# A Tryptophan and Its Neighbours: Designing a Minibinder Step by Step

We began with a tryptophan. It sat in a loop of the target, a carboxypeptidase-like regulatory domain-containing protein, and one face of a small helical binder was built around it. Everything that follows was computed: models predicted the structures of the complexes, and the binding outcomes were judged from those predictions, with nothing measured in a laboratory.

The target sequence was: MKPLPAYQWLIAVPALIFSTSEIYPGKPAEISGQIIHNETGQRIENAYIYIVSGEEEGLSDKNGRFTITTWQQLPVTLVIEHPRYKKKQVRTTNASEKQLIKLEPKNQ

The binder, 81 residues long, started as: DEEEDEEDEDEDEAIIRALLAWIREVFLRWSSSPPGPIVKYVLRKVRRALRGLSVRRRVRIRKEVQAFMQEMQEEAEAAAQ

The two are predicted to dock like this:
Amino acid sequence: MKPLPAYQWLIAVPALIFSTSEIYPGKPAEISGQIIHNETGQRIENAYIYIVSGEEEGLSDKNGRFTITTWQQLPVTLVIEHPRYKKKQVRTTNASEKQLIKLEPKNQ
Amino acid sequence: DEEEDEEDEDEDEAIIRALLAWIREVFLRWSSSPPGPIVKYVLRKVRRALRGLSVRRRVRIRKEVQAFMQEMQEEAEAAAQ
Repeated sequence: MKPLPAYQWLIAVPALIFSTSEIYPGKPAEISGQIIHNETGQRIENAYIYIVSGEEEGLSDKNGRFTITTWQQLPVTLVIEHPRYKKKQVRTTNASEKQLIKLEPKNQ
Repeated sequence: DEEEDEEDEDEDEAIIRALLAWIREVFLRWSSSPPGPIVKYVLRKVRRALRGLSVRRRVRIRKEVQAFMQEMQEEAEAAAQ
């Protein structure tokens, strides 16, 4: 009797994946913070935050808060975009420190 | 695109269910957390699966997927101790 296909497939997958480089960290880091207006301190909702390549992404909530989970080694660069504010980049070296990010409005 | 209808929410839920089921199968093949290359492979496949969706939909789906991956890794690490 021939073995079931599903049984064979379970065995083969790990061997194929194992051959790649292993530099990636095993545990993720959680980067969190708050997005506010640079002059008034008003909380900014719906700011789009990401690390390069759009793999780690987030949106700020109604209190301007965000959380991003990344498996990349620190430091990483956060990119913050919002239709009404100038684009900003922030280099993050310490995930345990809450990020306070101030955005400058585009023109009035 | 800021507008969302009920059909998009149903699609997103279906995508989440499929991704979580697949990730569970991948992660359960390891006695502990998968090695870094496996995690990277999973993240790349998720990125491809979400290609073409709006920013808001990608962020919503990815948040669920990454939370699940983190839970699987934490459970595997605890069990290995």

That tryptophan was Trp71 of the target. In the starting model, Val39 and Leu43 from the binder's second helix packed against it, as did Gln66, Met69 and Gln73 from the third. Further along helix 3, the binder's Arg58 and Arg62 both formed salt bridges with the target's Glu57, and Val59 packed between them against Glu57, Gly58 and Leu59. Helix 1 made no steady contact. At each step, mutations were made in the best design so far, which we called the parent sequence.

## The Glu57 strand and the outer loops

The first step combined three mutations in the binder: Trp30 to Phe, Ile38 to Met and Arg58 to Ala. It came out plainly behind the parent sequence in the prediction. Trp30 and Ile38 had made no steady contact, whereas Arg58 had its salt bridge with the target's Glu57. The new model did not settle on a trustworthy placement, so no new contacts could be read. Alanine carries no charge to offer Glu57, which may have contributed, but the three mutations were not separated. The starting design remained the parent.

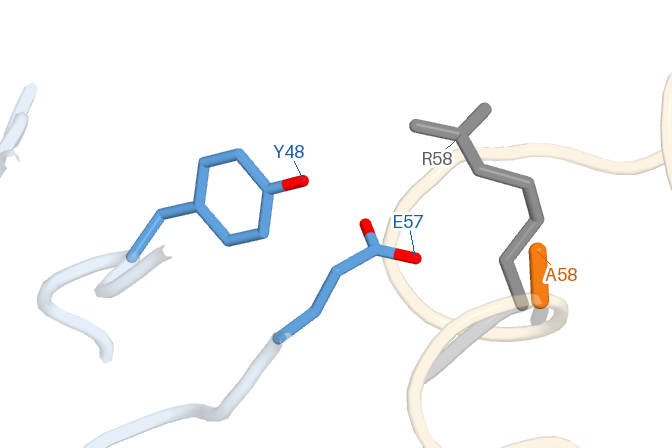
Arg58 to Ala laid onto the earlier design's pose, with the old side chain in gray, the new one in orange, and target residues Tyr48 and Glu57 in blue. Only one of the repeated predictions is pictured each time, with dashes for its possible hydrogen bonds; a bond that most other predictions lack is treated as absent in the text.

The second step made a single mutation, Ile38 to Val on helix 2. In the prediction it finished level with the parent sequence. Ile38 had no steady partner; Val38 packed on the target's Phe18, while the whole pose shifted somewhat. Both side chains are nonpolar and similar in size, which probably explains why so little changed. The mutation was not kept.

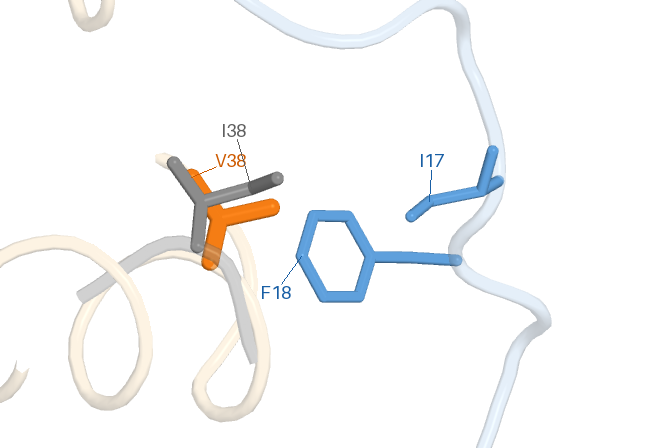
Ile38 to Val, shown with target residues Ile17 and Phe18.

The third step paired Gln70 to Arg with Glu77 to Ala, both on helix 3. Again the prediction put it neither ahead nor behind. Gln70 had packed on the target's Pro28, while Arg70 only grazed Pro28, Glu30 and Thr69. Glu77 had lightly touched Lys27, and Ala77 touched nothing steadily. These contacts were thin to begin with, so there was perhaps little to lose. The parent sequence stayed as it was.

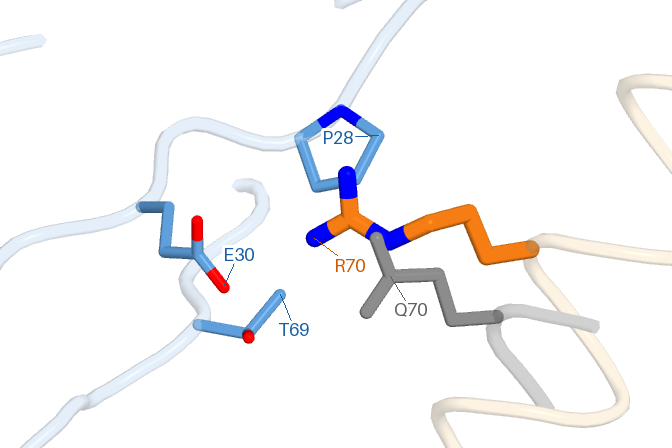
Gln70 to Arg, shown with target residues Pro28, Glu30 and Thr69.

## Trp71 and the ridge of acids

The fourth step changed Pro37 to Asp and Tyr41 to Phe on helix 2, and Gln66 to Thr on helix 3. It came out far ahead in the prediction, and all three mutations were carried forward. The contacts told only part of the story. Pro37 gave up its packing on the target's Ser21, and Asp37 found no steady replacement. Residue 41 had no steady contact before or after. Thr66 kept the packing on Trp71 and added Thr69. The pose also shifted, and the binder's Lys40 lost Tyr24. Threonine's compact side chain may suit the space beside Thr69, but the gain belonged to the set of three and could not be assigned to one.

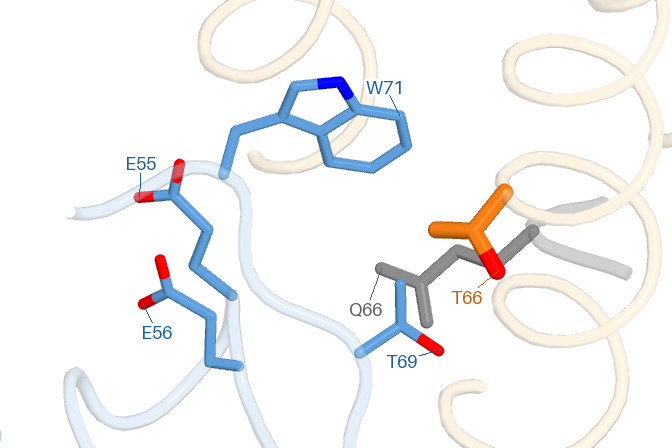
Gln66 to Thr, shown with target residues Glu55, Glu56, Thr69 and Trp71.

In that new parent, Arg47 of the binder packed on the target's Gly54 and formed a salt bridge with Glu55. The fifth step mutated Arg47 to Lys and Arg58 to Gln together. The prediction placed it far behind. Arg58 had been packing on Glu57 as well as pairing with its charge, and the variant gave no reliable pose in which to look for substitutes. Lysine keeps a positive charge and glutamine does not, so the loss at position 58 was the likelier culprit, though this step alone could not prove it. Neither mutation was kept.

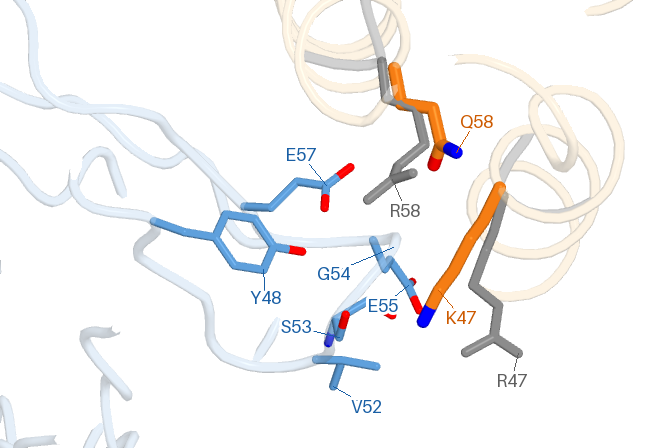
Arg47 to Lys and Arg58 to Gln laid onto the earlier design's pose, with target residues Tyr48, Val52, Ser53, Gly54, Glu55 and Glu57.

The sixth step brought Ser33 to Thr, Pro35 to Leu and Arg58 to Glu. This too fell far behind in the prediction. Ser33 had no steady contact, and Pro35 only brushed the target's Tyr24 and Pro25. Arg58 again held the salt bridge with Glu57. With glutamate there, two negative charges would face each other, a plausible cause of trouble, but the other two mutations came along and the model offered no dependable pose. The parent sequence was unchanged.

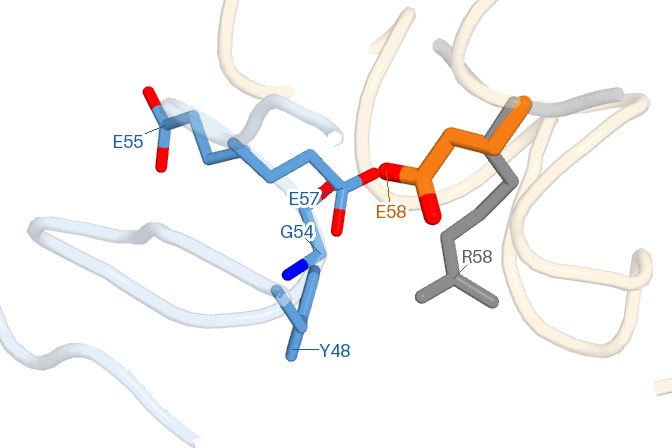
Arg58 to Glu laid onto the earlier design's pose, with target residues Tyr48, Gly54, Glu55 and Glu57.

## Trp9 and the Glu55 corner

The seventh step returned to helix 2 with Lys45 to Gln and Arg47 to Lys. It came out ahead in the prediction, by a plain margin, and both mutations joined the parent sequence. Lys45 had made no steady contact; Gln45 packed on the target's Trp9 and Leu10. Lys47 kept the salt bridge with Glu55, as its positive charge would allow, though it let go of Gly54. With a shift in pose, the binder's Ala18 reached Tyr7, Asp37 reached Ser19, and Lys40 regained Tyr24. The two mutations shared the credit. The result also made lysine at 47 a less likely cause of the fifth step's failure.

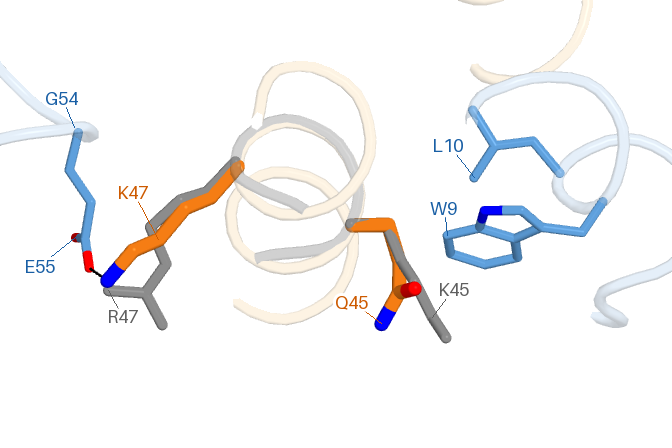
Arg47 to Lys and Lys45 to Gln, with the old binder laid onto the new pose and target residues Trp9, Leu10, Gly54 and Glu55.

The eighth step mutated Arg48 to Leu, also on helix 2. Its predicted binding was level with the parent's. Arg48 had packed on the target's Trp9, and Leu48 did not hold that contact. Elsewhere, the binder's Ile38 lost Ile17 and Phe41 lost Val13. One would expect such losses to cost something, and the contacts did not explain why they seemed not to. Arg48 stayed.

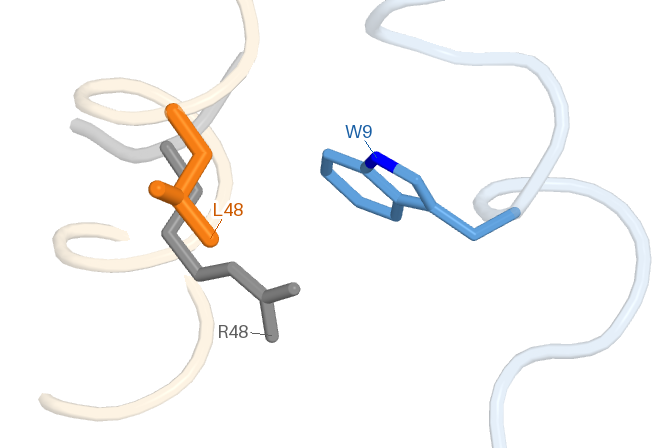
Arg48 to Leu, shown with target residue Trp9.

The ninth step took two arginines from helix 3: Arg56 to Met and Arg62 to Ala. The variant dropped far behind in the prediction. Arg56 had hydrogen-bonded to the target's Asn46 and packed on Leu59. Arg62 had done more: its side chain hydrogen-bonded to the backbone of Gly54 and Glu55, packed on Glu55, and formed a salt bridge with Glu57. Alanine is too short and has no charge to do any of this, which probably mattered, and methionine lacks arginine's charge too. The model gave no firm pose, and the two effects were not separated. Both arginines remained.

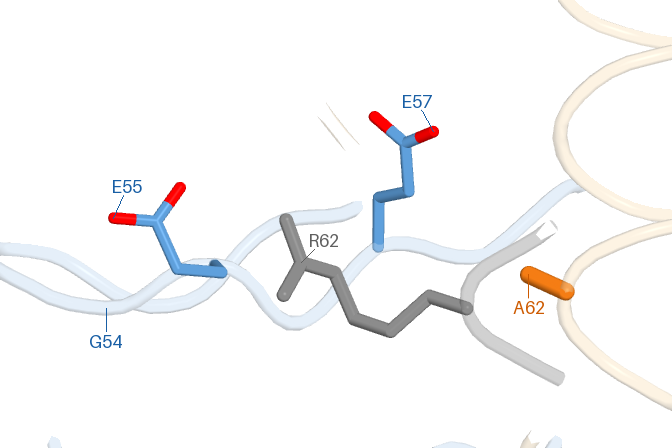
Arg62 to Ala, shown with target residues Gly54, Glu55 and Glu57.

## Helix 1 along the first loop

The tenth step was a single mutation on helix 1, Trp30 to Asn. It came out plainly ahead in the prediction and was carried forward. Trp30 had only skimmed the target's Ile17. Asn30 packed on Leu16 and Ile17, and its side chain hydrogen-bonded to the backbone of Pro14, Leu16 and Ile17. A small polar amide appears well suited to this stretch of backbone. Around it, the binder's Val26 and Arg29 gained packing on Val13, and Phe41 moved from Val13 to Pro14. Gln73 stopped packing on Trp71, though it kept a hydrogen bond there. Here the credit was clear, since nothing else had been mutated.

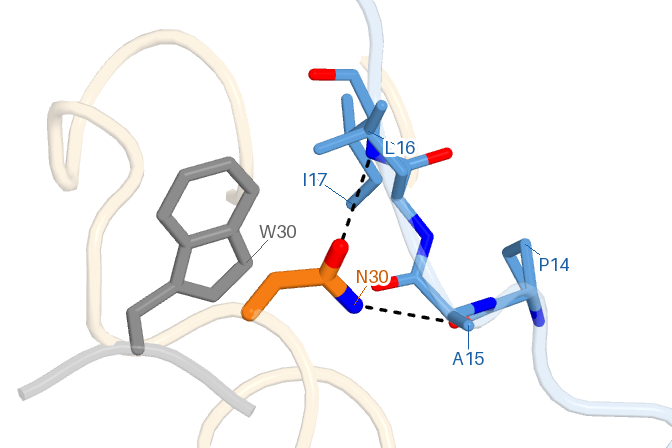
Trp30 to Asn, with the old binder laid onto the new pose and target residues Pro14, Ala15, Leu16 and Ile17.

The eleventh step combined Ile15 to Phe, Thr66 to Val and Gln73 to Phe. In the prediction it landed far behind. Phe15 left the target's Tyr7 for Trp9, while Val66 kept both of threonine's contacts, Thr69 and Trp71. Gln73 had hydrogen-bonded through its side chain to the backbone of Gly26, and also to Trp71; Phe73 merely packed on Gly26. Phenylalanine's side chain cannot hydrogen-bond as glutamine's does, a likely part of the loss. The binder's Arg56 also lost its packing on Leu59. No single mutation could be blamed, and none was kept.

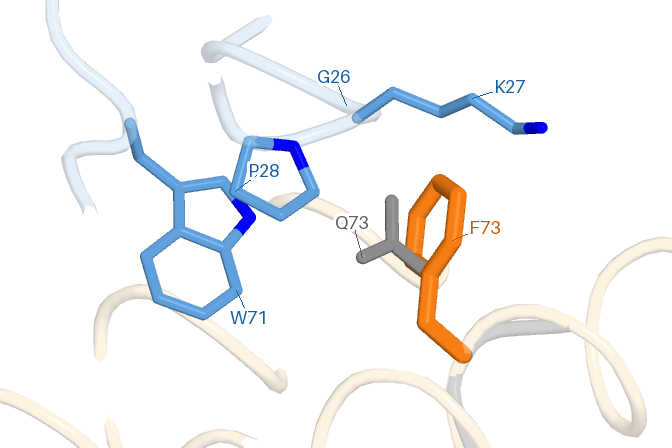
Gln73 to Phe, shown with target residues Gly26, Lys27, Pro28 and Trp71.

The twelfth step tested position 15 by itself, with Ile15 to Trp. The prediction had it plainly behind the parent sequence. Ile15 had packed on the target's Tyr7, whereas Trp15 packed on Leu4 and Pro5 instead. Tryptophan is much bulkier than isoleucine, and probably could not take the same place against Tyr7. Isoleucine stayed.

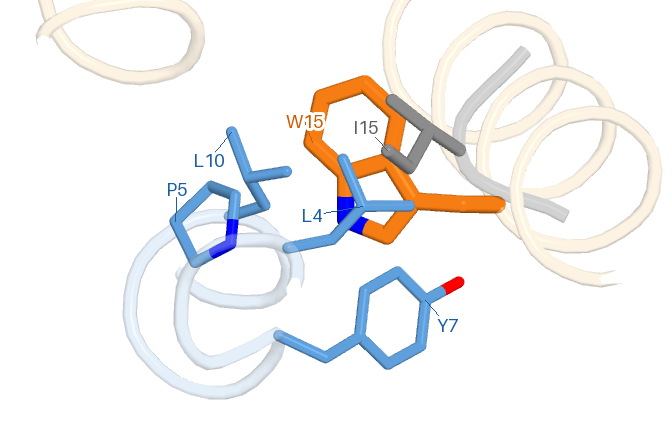
Ile15 to Trp, shown with target residues Leu4, Pro5, Tyr7 and Leu10.

## From the Tyr24 loop back to the strand

The thirteenth step mutated Gly36 to Leu, at the start of helix 2. It tied with the parent sequence in the prediction. Gly36 had just touched the target's Tyr24; Leu36 packed on it properly, and the binder's Val59 gained packing on Leu59. More nonpolar surface was in contact, yet no predicted benefit followed, and the contacts did not say why. Glycine was retained.

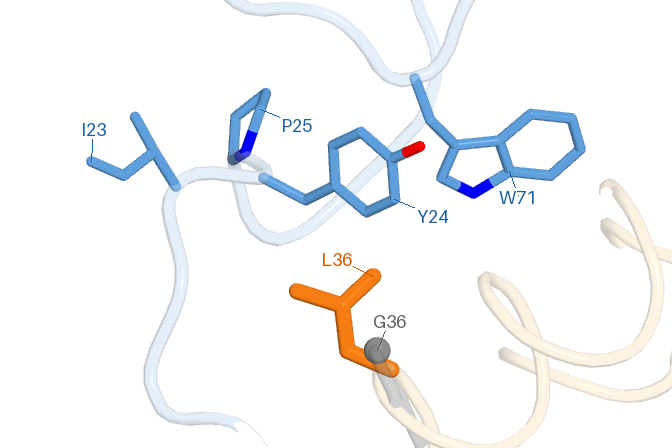
Gly36 to Leu, shown with target residues Ile23, Tyr24, Pro25 and Trp71.

The fourteenth step was Lys40 to Arg, on the same helix. Once more the prediction showed no real difference. Lys40 had hydrogen-bonded to the target's Thr20, while Arg40 packed on Glu22 and formed a salt bridge with it. One polar contact seems to have been traded for another of similar worth. Lysine stayed in the parent.

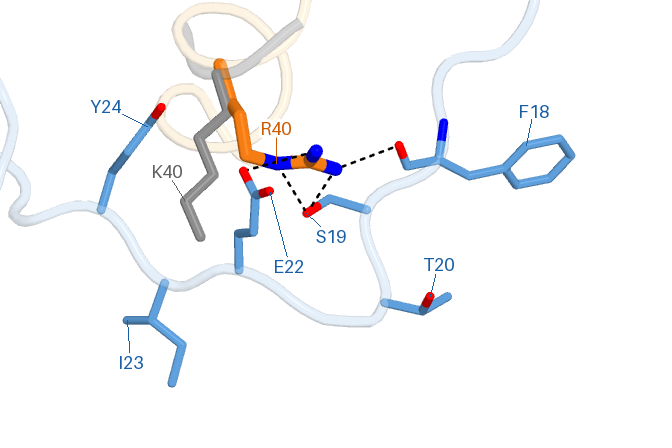
Lys40 to Arg, shown with target residues Phe18, Ser19, Thr20, Glu22, Ile23 and Tyr24.

The fifteenth step went back to helix 1 with Ile15 to Met. It matched the parent sequence in the prediction. Met15 packed on the target's Tyr7, just as Ile15 had. Methionine is nonpolar and far less bulky than tryptophan, which may be why it could keep that contact. The parent did not change.

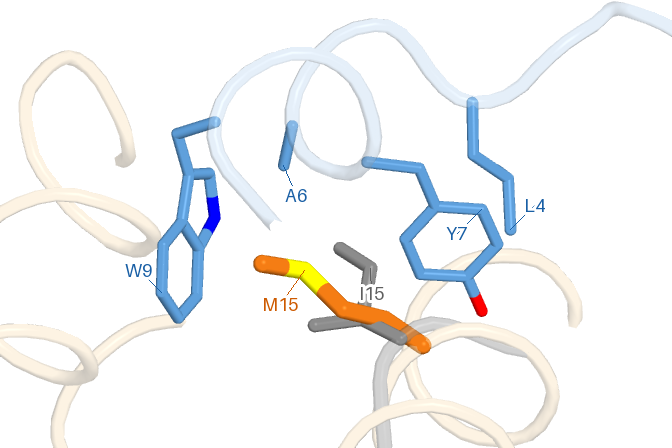
Ile15 to Met, shown with target residues Leu4, Ala6, Tyr7 and Trp9.

The sixteenth step mutated Val59 to Lys, in the middle of helix 3. It came out far behind in the prediction. Val59 had packed on the target's Glu57 and Gly58, and with lysine no convincing pose emerged. A negative charge nearby might have been expected to welcome lysine, but losing a compact nonpolar side chain appears to have weighed more. Valine remained.

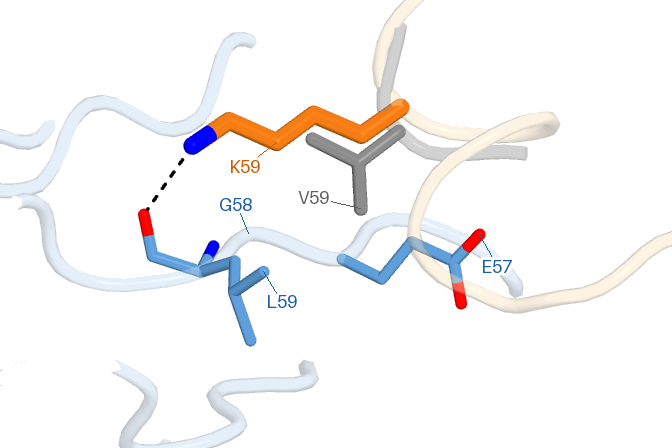
Val59 to Lys, shown with target residues Glu57, Gly58 and Leu59.

## The whole interface

The best design was therefore the parent sequence that emerged from the tenth step, carrying Asn30, Asp37, Phe41, Gln45, Lys47 and Thr66. It came out far ahead of the starting design in the prediction, with a confidently modelled interface.

The final binder sequence was: DEEEDEEDEDEDEAIIRALLAWIREVFLRNSSSPPGDIVKFVLRQVKRALRGLSVRRRVRIRKEVTAFMQEMQEEAEAAAQ

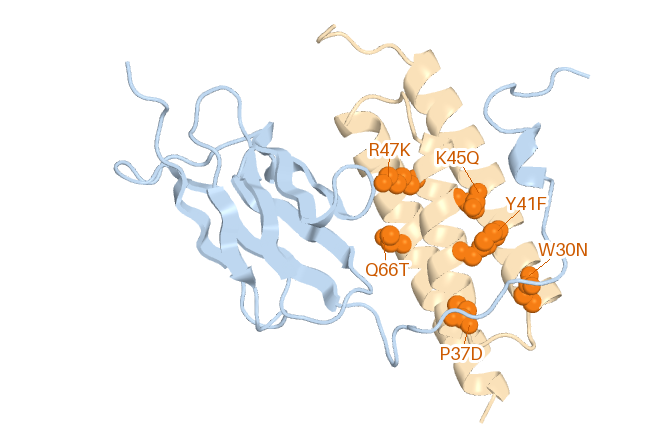
The whole final complex, with the target in pale blue, the binder in pale orange, and side chains that differ from the start as orange spheres.

## What this target wants from a binder

The predictions favored a binder that met the target's acidic ridge with positive charge. Arg58 faced Glu57, and Ala, Gln and Glu all fell behind there, though always alongside other mutations. Arg62 and Arg56 also looked worth keeping, but they were only tested together. At position 47, lysine served Glu55 well.

Between those arginines, position 59 favored a compact nonpolar residue, and a charged one was best avoided. Around Trp71, the model kept Val39, Leu43 and Met69 as nonpolar packing, with Thr66 and Gln73 beside them. Phenylalanine at 73 looked risky, though that evidence came from a mixed step.

Along the first loop, Asn30 was the clearest lesson: a small polar side chain that could hydrogen-bond to the target's backbone was favored over a large aromatic one. Position 15 accepted isoleucine or methionine against Tyr7, but not tryptophan. Gln45 probably helped against Trp9, with its credit shared with Lys47.

Positions 36, 38, 40 and 48 each tolerated the single mutation tried there, so they offer room to vary. They also carry a caution: a new contact in a model, even a salt bridge, did not by itself bring a better prediction.